# Design review: a minibinder against a Vibrionaceae OmpA family protein

Target, an OmpA family protein from Vibrionaceae: MLQFNLGQRVVSSSQKQTLVDLASYLKHDKNIKRVLIDGHTDNVGSSVANLQISKVRADDVASILRENGVRSSLIEIRSHGSRYPVANNNTQQGKAKNRRVTIRAIRKEEAVKRKGS

Starting binder: EEEEEYEEEIEEAEVEVILIGKGGKVKAKKNKKKVKSMKELNEFLSEEQDKYKDSGFPPILRVGDRLYFWMPIQ

Backbone model:
Amino acid sequence: MLQFNLGQRVVSSSQKQTLVDLASYLKHDKNIKRVLIDGHTDNVGSSVANLQISKVRADDVASILRENGVRSSLIEIRSHGSRYPVANNNTQQGKAKNRRVTIRAIRKEEAVKRKGS
Amino acid sequence: EEEEEYEEEIEEAEVEVILIGKGGKVKAKKNKKKVKSMKELNEFLSEEQDKYKDSGFPPILRVGDRLYFWMPIQ
């Protein structure tokens, strides 16, 4: 075990179950062509450290999705550090919201003809 | 250059909320919320996650051909 901190695996048991269920949803939709996993941090610490932390978070989430049936070829991992906050970094509640992983699944537009309008 | 990949703009669009449960089964669908930007989408997703945080049915937001899911870490 590295001497480092809780950044190694930060997903709780209930969050892991959520990702297992999400993976099941995603793998049964044959139209999903990309799964983008974006890691984020709050604004505490250096930009270099935050890029690394955000990558570790995204990697952890991606690993769970892969273990539960999401094809590796669909998964693209990105790390953003603190560049894209969604909440106020001056409050503990805002920082907690900014410490997140975002998953975007992109369906290839079903270019198969749409009937009707 | 990398800003455009993450900060893609969302035109005004309807958002469908999908609640999923065990095995990835859809438990409910709700719609009729419109958003005009990624900021509004993220605010709405945060609200829906708070609303359903103890339900066991985490929300996914669907906008067109894209699905959005957040997981707070730590």

All structures and outcomes here are computed predictions of the interface, and none has been checked by experiment.

## 1. M71Y

The first mutant carries M71Y, in the binder's fourth strand, and is strongly disfavored by the calculation relative to the starting design, which remains the reference. M71 rests against target helix residues Q15, T18 and L19 while its backbone pairs with target V101. Tyrosine keeps the pairing and adds a hydrogen bond to the Q15 backbone, but loses L19. A broad, rigid ring probably fits this space less well than an aliphatic chain.

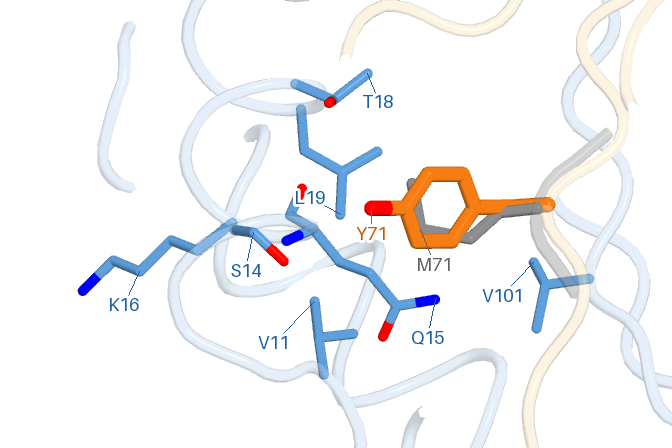
M71Y, with the old side chain in gray, the new one in orange and target residues, including Q15, T18, L19 and V101, in blue. The close-ups each come from a single predicted structure, whose polar contacts are dashed; a bond that most other predictions lack is treated as absent in the text.

## 2. L67W

L67W, earlier in the same strand, is predicted to destabilize the complex and is dropped. Tryptophan retains leucine's backbone pairing and packing with target A105 and also reaches target Y25 and R107. Meanwhile, binder I20 loses contact with target L22, so the larger ring may gain its contacts at the expense of neighboring packing.

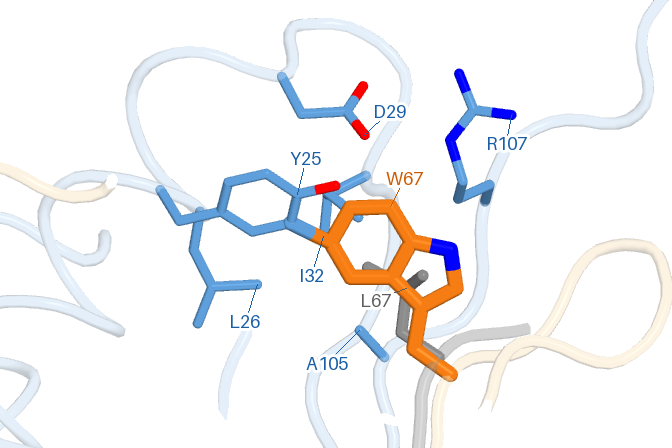
L67W with target Y25, L26, A105 and R107.

## 3. E2D

Shortening an acidic side chain in the binder's N-terminal loop, E2D leaves predicted stability about the same. Neither residue has a lasting contact with the target, and binder E7 loses its packing against target Y84 at no evident cost. The reference keeps E2.

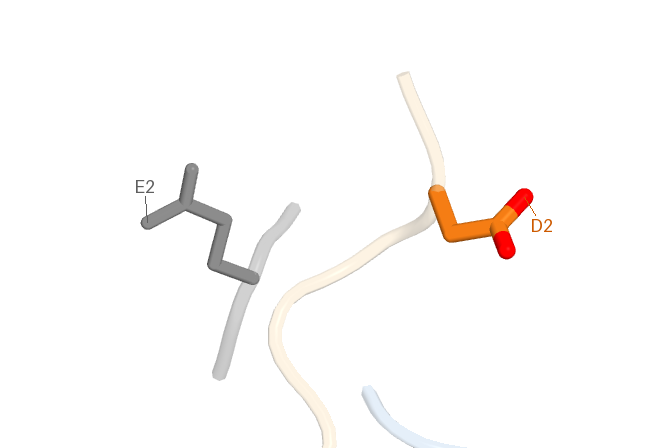
E2D, with the old binder overlaid on the new pose and no target residue near enough to draw.

## 4. D65N and P72S

This mutant combines D65N, in the loop before the fourth strand, with P72S, at that strand's far end. The calculation favors the pair, and it becomes the reference.

Binder D65 forms a salt bridge with target R107 but also lies near the like charge of target E109. Asparagine keeps the backbone pairing with R107, trades the salt bridge for a further hydrogen bond to the R107 backbone, and removes the repulsion. At binder position 72, proline and serine both make a backbone hydrogen bond to target Q15. Charge relief is a plausible explanation, although neither change is tested alone.

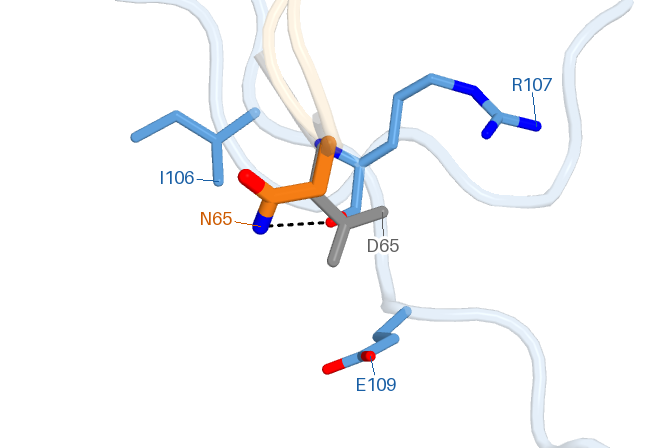
D65N beside target I106, R107 and E109.

## 5. M71I

With M71I in the fourth strand, the mutant is neither favored nor disfavored, and methionine stays. Isoleucine preserves the pairing with target V101 and the packing against target Q15 and L19, but gives up T18. Elsewhere, target K97 gains a hydrogen bond with binder S46 and a salt bridge with binder D50. The site seems to accept another aliphatic residue far more readily than tyrosine.

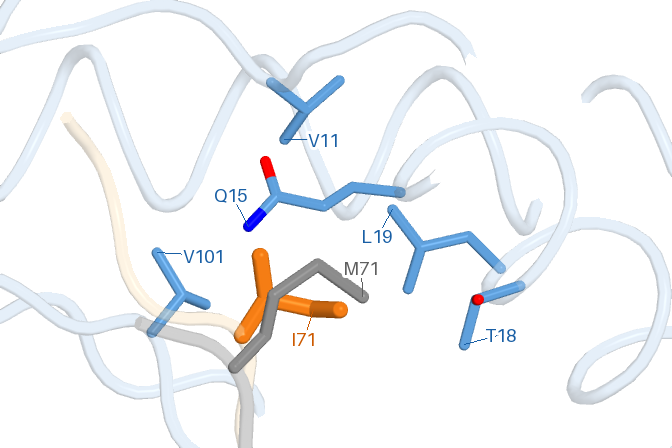
M71I among target Q15, T18, L19 and V101.

## 6. W70T

W70T puts a much smaller residue in the middle of the fourth strand and is predicted to stabilize the complex. It joins D65N and P72S in the reference.

Tryptophan lies against target V86, R100 and T102. Threonine instead forms hydrogen bonds with target T102 and the backbone of target V101. This fairly polar patch may be better matched by a small hydroxyl group than by a large ring, and threonine's preference for strand conformations could also help the pairing.

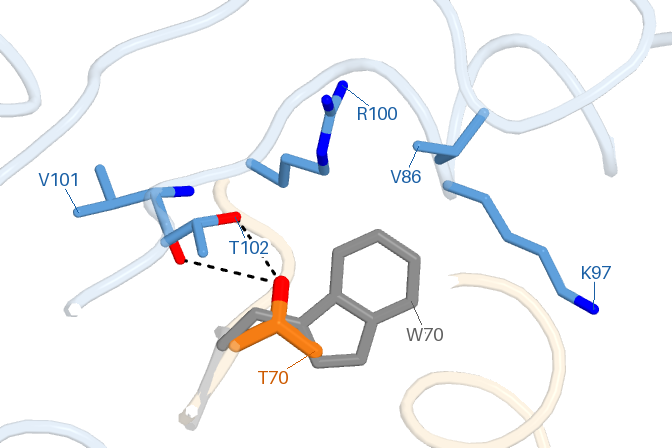
W70T with target V86, R100, V101 and T102.

## 7. E3Y

The calculation is indifferent to E3Y, in the N-terminal loop, so the change is not kept. Tyrosine, like glutamate, finds no steady partner on the target. The salt bridge between binder E8 and target R104 disappears without a clear penalty, which suggests that it contributes little.

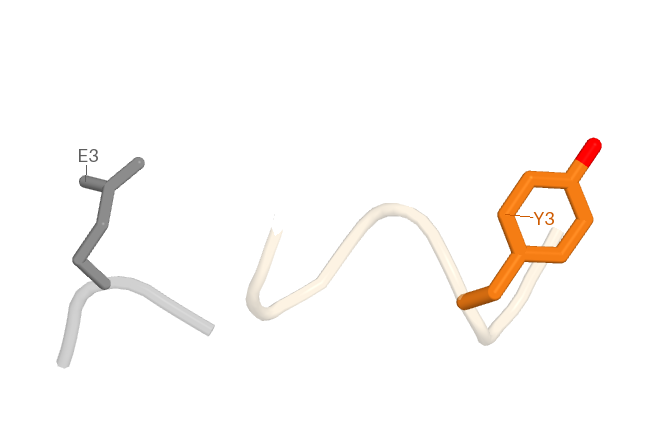
E3Y, with the old binder superimposed on the new pose and no target residue within drawing range.

## 8. I60V and F69L

Two hydrophobic residues shrink together, through I60V in the third strand and F69L in the fourth. The mutant is disfavored by the calculation, and the reference stands.

Binder I60 contacts target L22 and Y25, while binder F69 contacts target T18, L22 and I103. The smaller residues lose all of this packing, leaving only the backbone pairing between position 69 and I103. Binder L67 picks up target Y25, but binder R62 now approaches the like charge of target R107. An underfilled hydrophobic patch is the likely problem, with each change's share unknown.

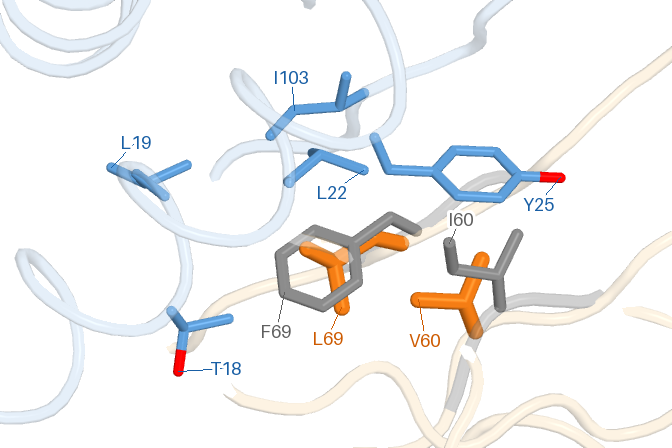
I60V and F69L facing target T18, L22, Y25 and I103.

## 9. E5Y

E5Y, in the N-terminal loop, has no clear effect on predicted stability and is not adopted. Glutamate only grazes target R78, whereas tyrosine lies against target D38, H40, H80, Y84 and R104. However, binder Y6 loses its own contacts with D38 and H80. The new ring appears partly to take its neighbor's place, which could explain why nothing is gained.

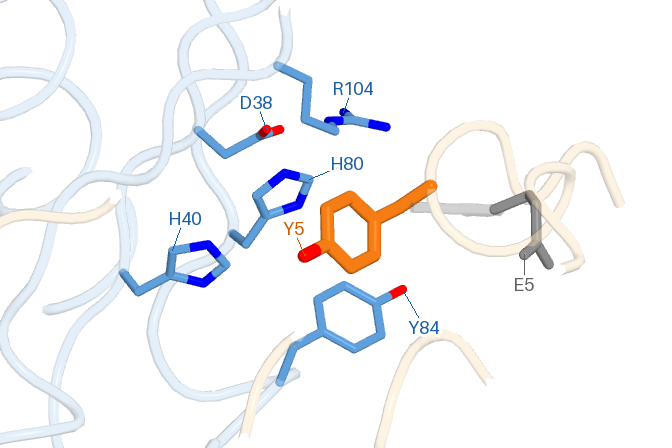
E5Y with target D38, H40, H80, Y84 and R104.

## 10. Y68E

Introducing a negative charge into the fourth strand with Y68E is predicted to destabilize the complex, so tyrosine stays. Both residues lie against target R104, and glutamate adds a salt bridge to it. Elsewhere, binder Y6 loses target D38, H40 and H80, and binder R62 comes near target R107. A ring offers arginine a broad surface, and an ion pair that must compete with water may not make up for losing it.

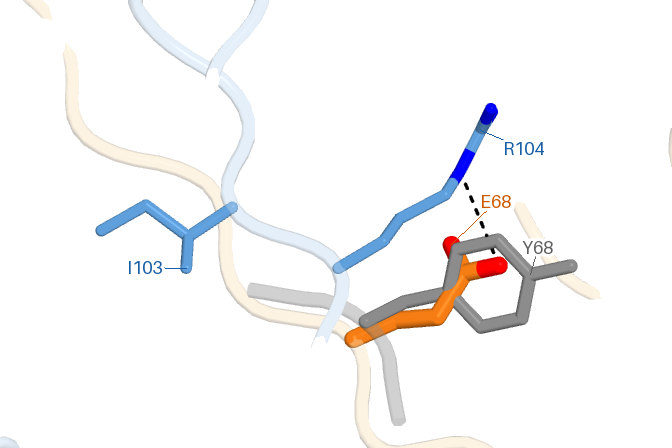
Y68E next to target I103 and R104.

## 11. L67M and Y68L

The adjacent fourth-strand changes L67M and Y68L are together disfavored by the calculation, and neither is kept. Methionine maintains the pairing and packing with target A105 and adds target Y25, while leucine still touches target R104. Apart from binder R62 nearing target R107, the contacts offer little explanation. Loss of the ring at position 68 would agree with Y68E, but L67M could also be responsible.

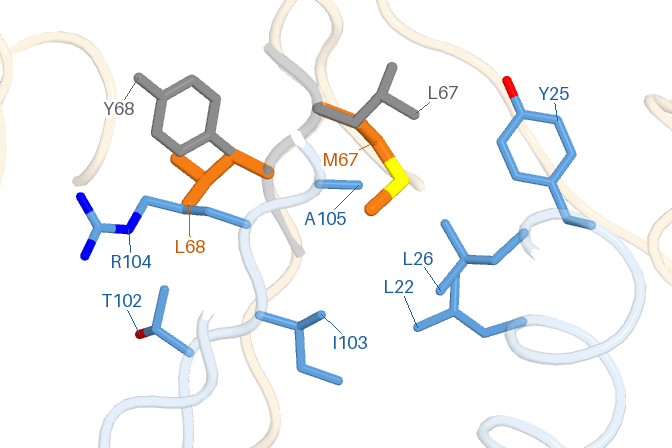
L67M and Y68L with target Y25, R104 and A105.

## 12. K22A and I73Y

Here K22A, in the first strand, accompanies I73Y, in the C-terminal loop. Together they are predicted to destabilize the complex, leaving the reference as it is.

Binder position 22 only brushes target D21 with either side chain. Binder I73 nestles against target V10, R57, R100 and V101 and pairs with the backbone of target R99. Tyrosine keeps these contacts and extends its packing to target Q8, R9, V11 and R99. The wider footprint does not explain the result. The ring may be awkward to accommodate, though an effect of K22A cannot be excluded.

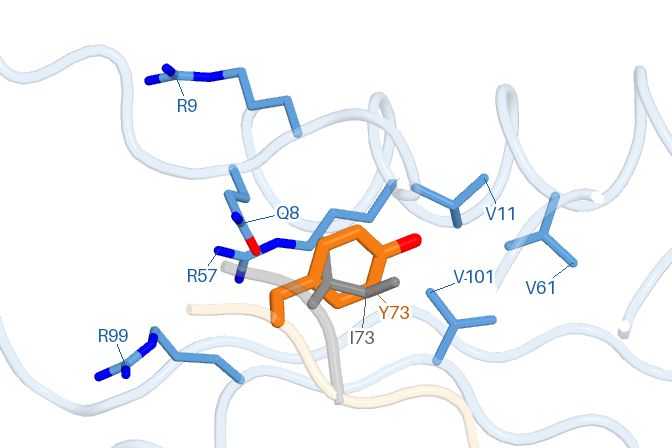
I73Y among target Q8, R9, V11, R57, R99 and V101.

## 13. E2K

Reversing a charge in the N-terminal loop, E2K comes out about level in the calculation and is not retained. Glutamate has no steady target contact, and lysine makes only a marginal one with target Y84. As with E3Y, the bridge from binder E8 to target R104 is lost with little consequence.

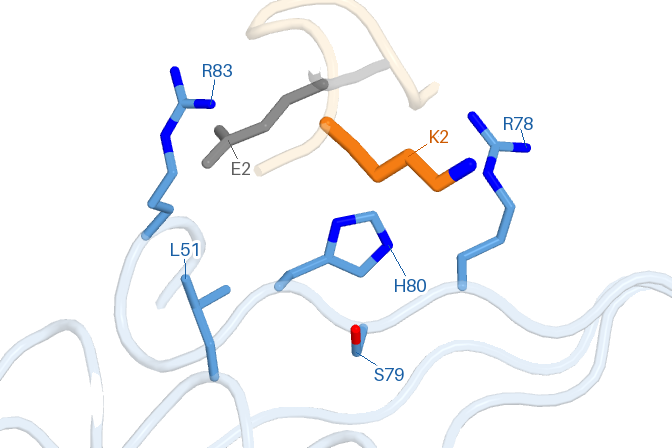
E2K with target L51, R78, S79, H80 and R83.

## 14. N65Q and I73E

N65Q and I73E alter the loops at either end of the fourth strand. The calculation disfavors the combination, and both are discarded.

Glutamine still pairs with target R107, but its additional hydrogen bond no longer goes to the R107 backbone, and it also touches target E109. Glutamate keeps the pairing with target R99 and adds a salt bridge there, while losing isoleucine's packing against target V10, R57, R100 and V101. That loss looks the likelier cause, but this mutant cannot separate the two changes.

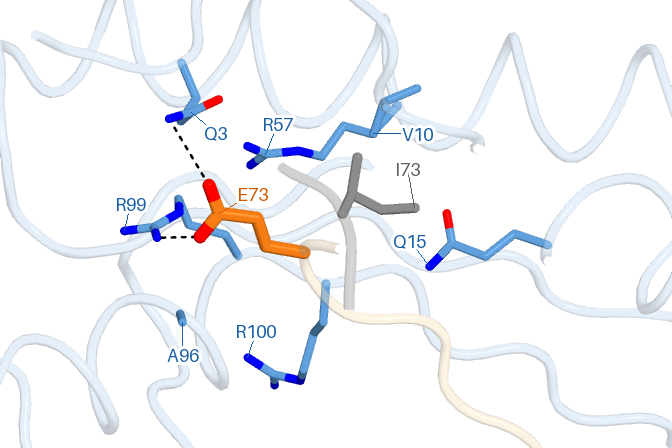
I73E with target V10, R57, R99 and R100.

## 15. M71Y

M71Y returns, now on the reference containing N65, T70 and S72, and is predicted to destabilize the complex greatly. Methionine is retained. This time tyrosine keeps target Q15 and L19, hydrogen bonds to Q15 and trades target T18 for V10, while binder I73 loses target V101. Because M71I also gives up T18 without penalty, the ring's size and shape explain both tyrosine results more plausibly than any single missing contact.

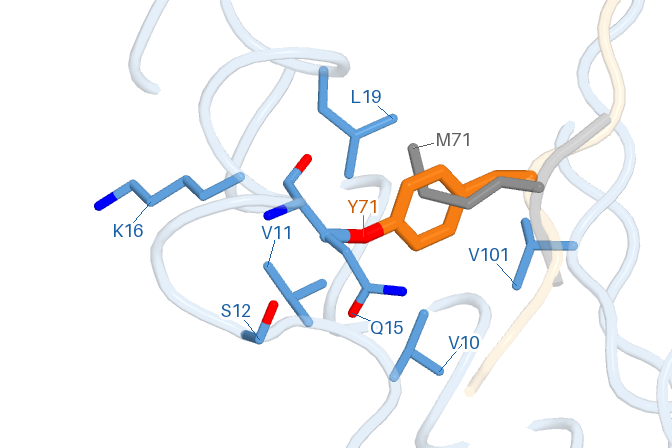
M71Y among target V10, Q15, L19 and V101.

## 16. F69N

The calculation strongly disfavors F69N, in the fourth strand, and F69 stays. Asparagine preserves the backbone pairing with target I103 but loses the ring's packing against target T18, L22 and I103. This single change shows how much the prediction depends on the side chain here. A short polar amide probably leaves the hydrophobic space between the target's helix and strand unfilled.

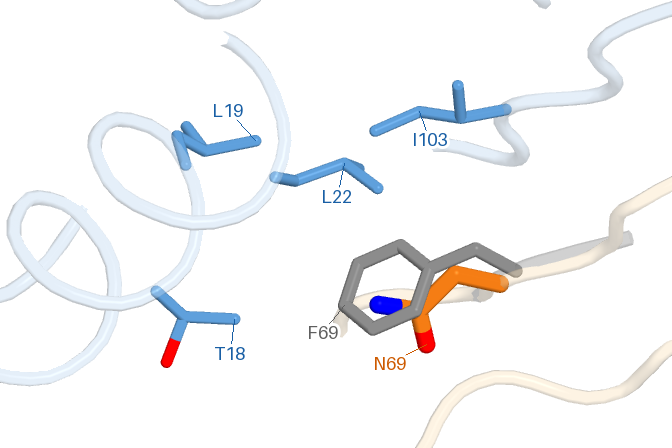
F69N facing target T18, L19, L22 and I103.

## 17. E5Q

Predicted stability hardly moves with E5Q, which removes a charge from the N-terminal loop, and the reference is unchanged. A glancing contact with target R78 gives way to an equally faint one with target Y84. Together with E5Y, this suggests a permissive position.

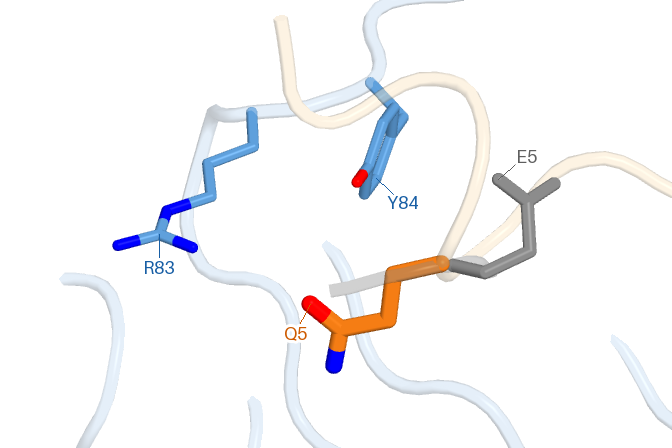
E5Q near target R83 and Y84.

## 18. P58F

P58F, in the third strand, is favored by the calculation and enters the reference. Proline touches only target T18, whereas phenylalanine spans T18, D21 and L22 along the target helix. Binder I20 and I60 lose contact with L22, and binder T70 exchanges its hydrogen bond to target V101 for packing against target R100. The ring's coverage of the helix seems to outweigh any losses, and removing a proline may also suit the strand.

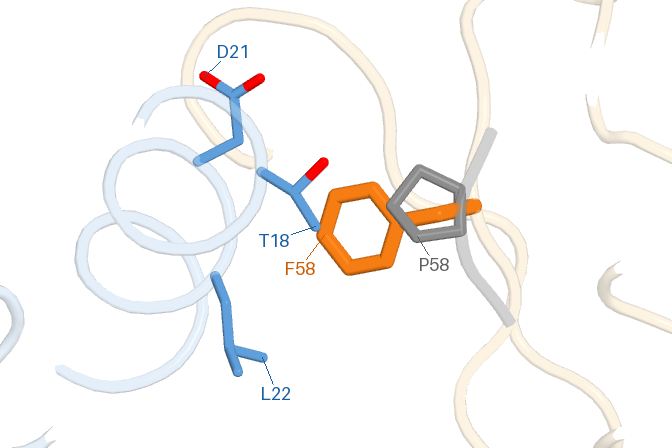
P58F against target T18, D21 and L22.

## The resulting design

The best design carries P58F, D65N, W70T and P72S and is strongly favored by the calculation over the starting binder.

Final sequence: EEEEEYEEEIEEAEVEVILIGKGGKVKAKKNKKKVKSMKELNEFLSEEQDKYKDSGFFPILRVGNRLYFTMSIQ

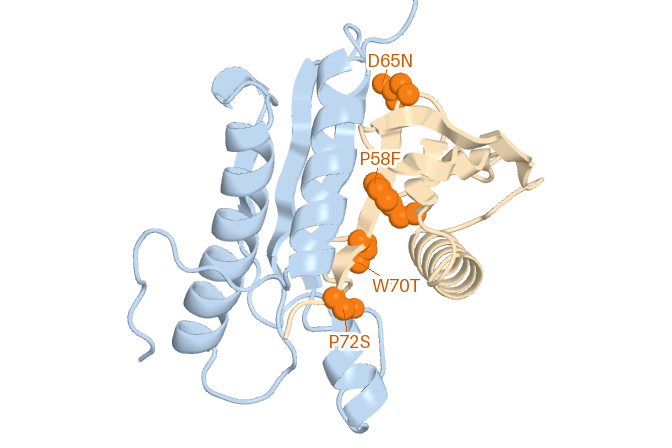
The whole final complex, with the target in pale blue, the binder in pale orange and side chains that differ from the start as orange spheres.

## What the target wants from a binder

The predictions favor an extended segment running along the target's strand, with the backbones of binder positions 65, 67, 69, 71 and 73 paired to target R107, A105, I103, V101 and R99, respectively. This pairing survives even in strongly disfavored mutants, so side-chain fit appears to decide the outcome.

Toward the target helix, they favor hydrophobic residues of the right size: phenylalanine at binder positions 58 and 69, against target T18 and L22, and methionine or isoleucine at binder position 71, against target Q15 and L19. Binder I20, V26 and I60 cover target Y25. Tyrosine at binder position 71 and asparagine at 69 are the clearest choices to avoid, followed by tryptophan in place of L67 and shrinking positions 60 and 69 together.

On the more polar face of the binder strand, the calculation prefers threonine at 70, beside target T102, and tyrosine at 68, against target R104. At the ends, it supports neutral asparagine at binder position 65, serine at 72 and isoleucine at 73, although that evidence comes only from paired changes. The changes tried at binder positions 2, 3 and 5 make little difference. Extra contacts or a new salt bridge are not enough to improve predicted binding, particularly when they displace existing packing.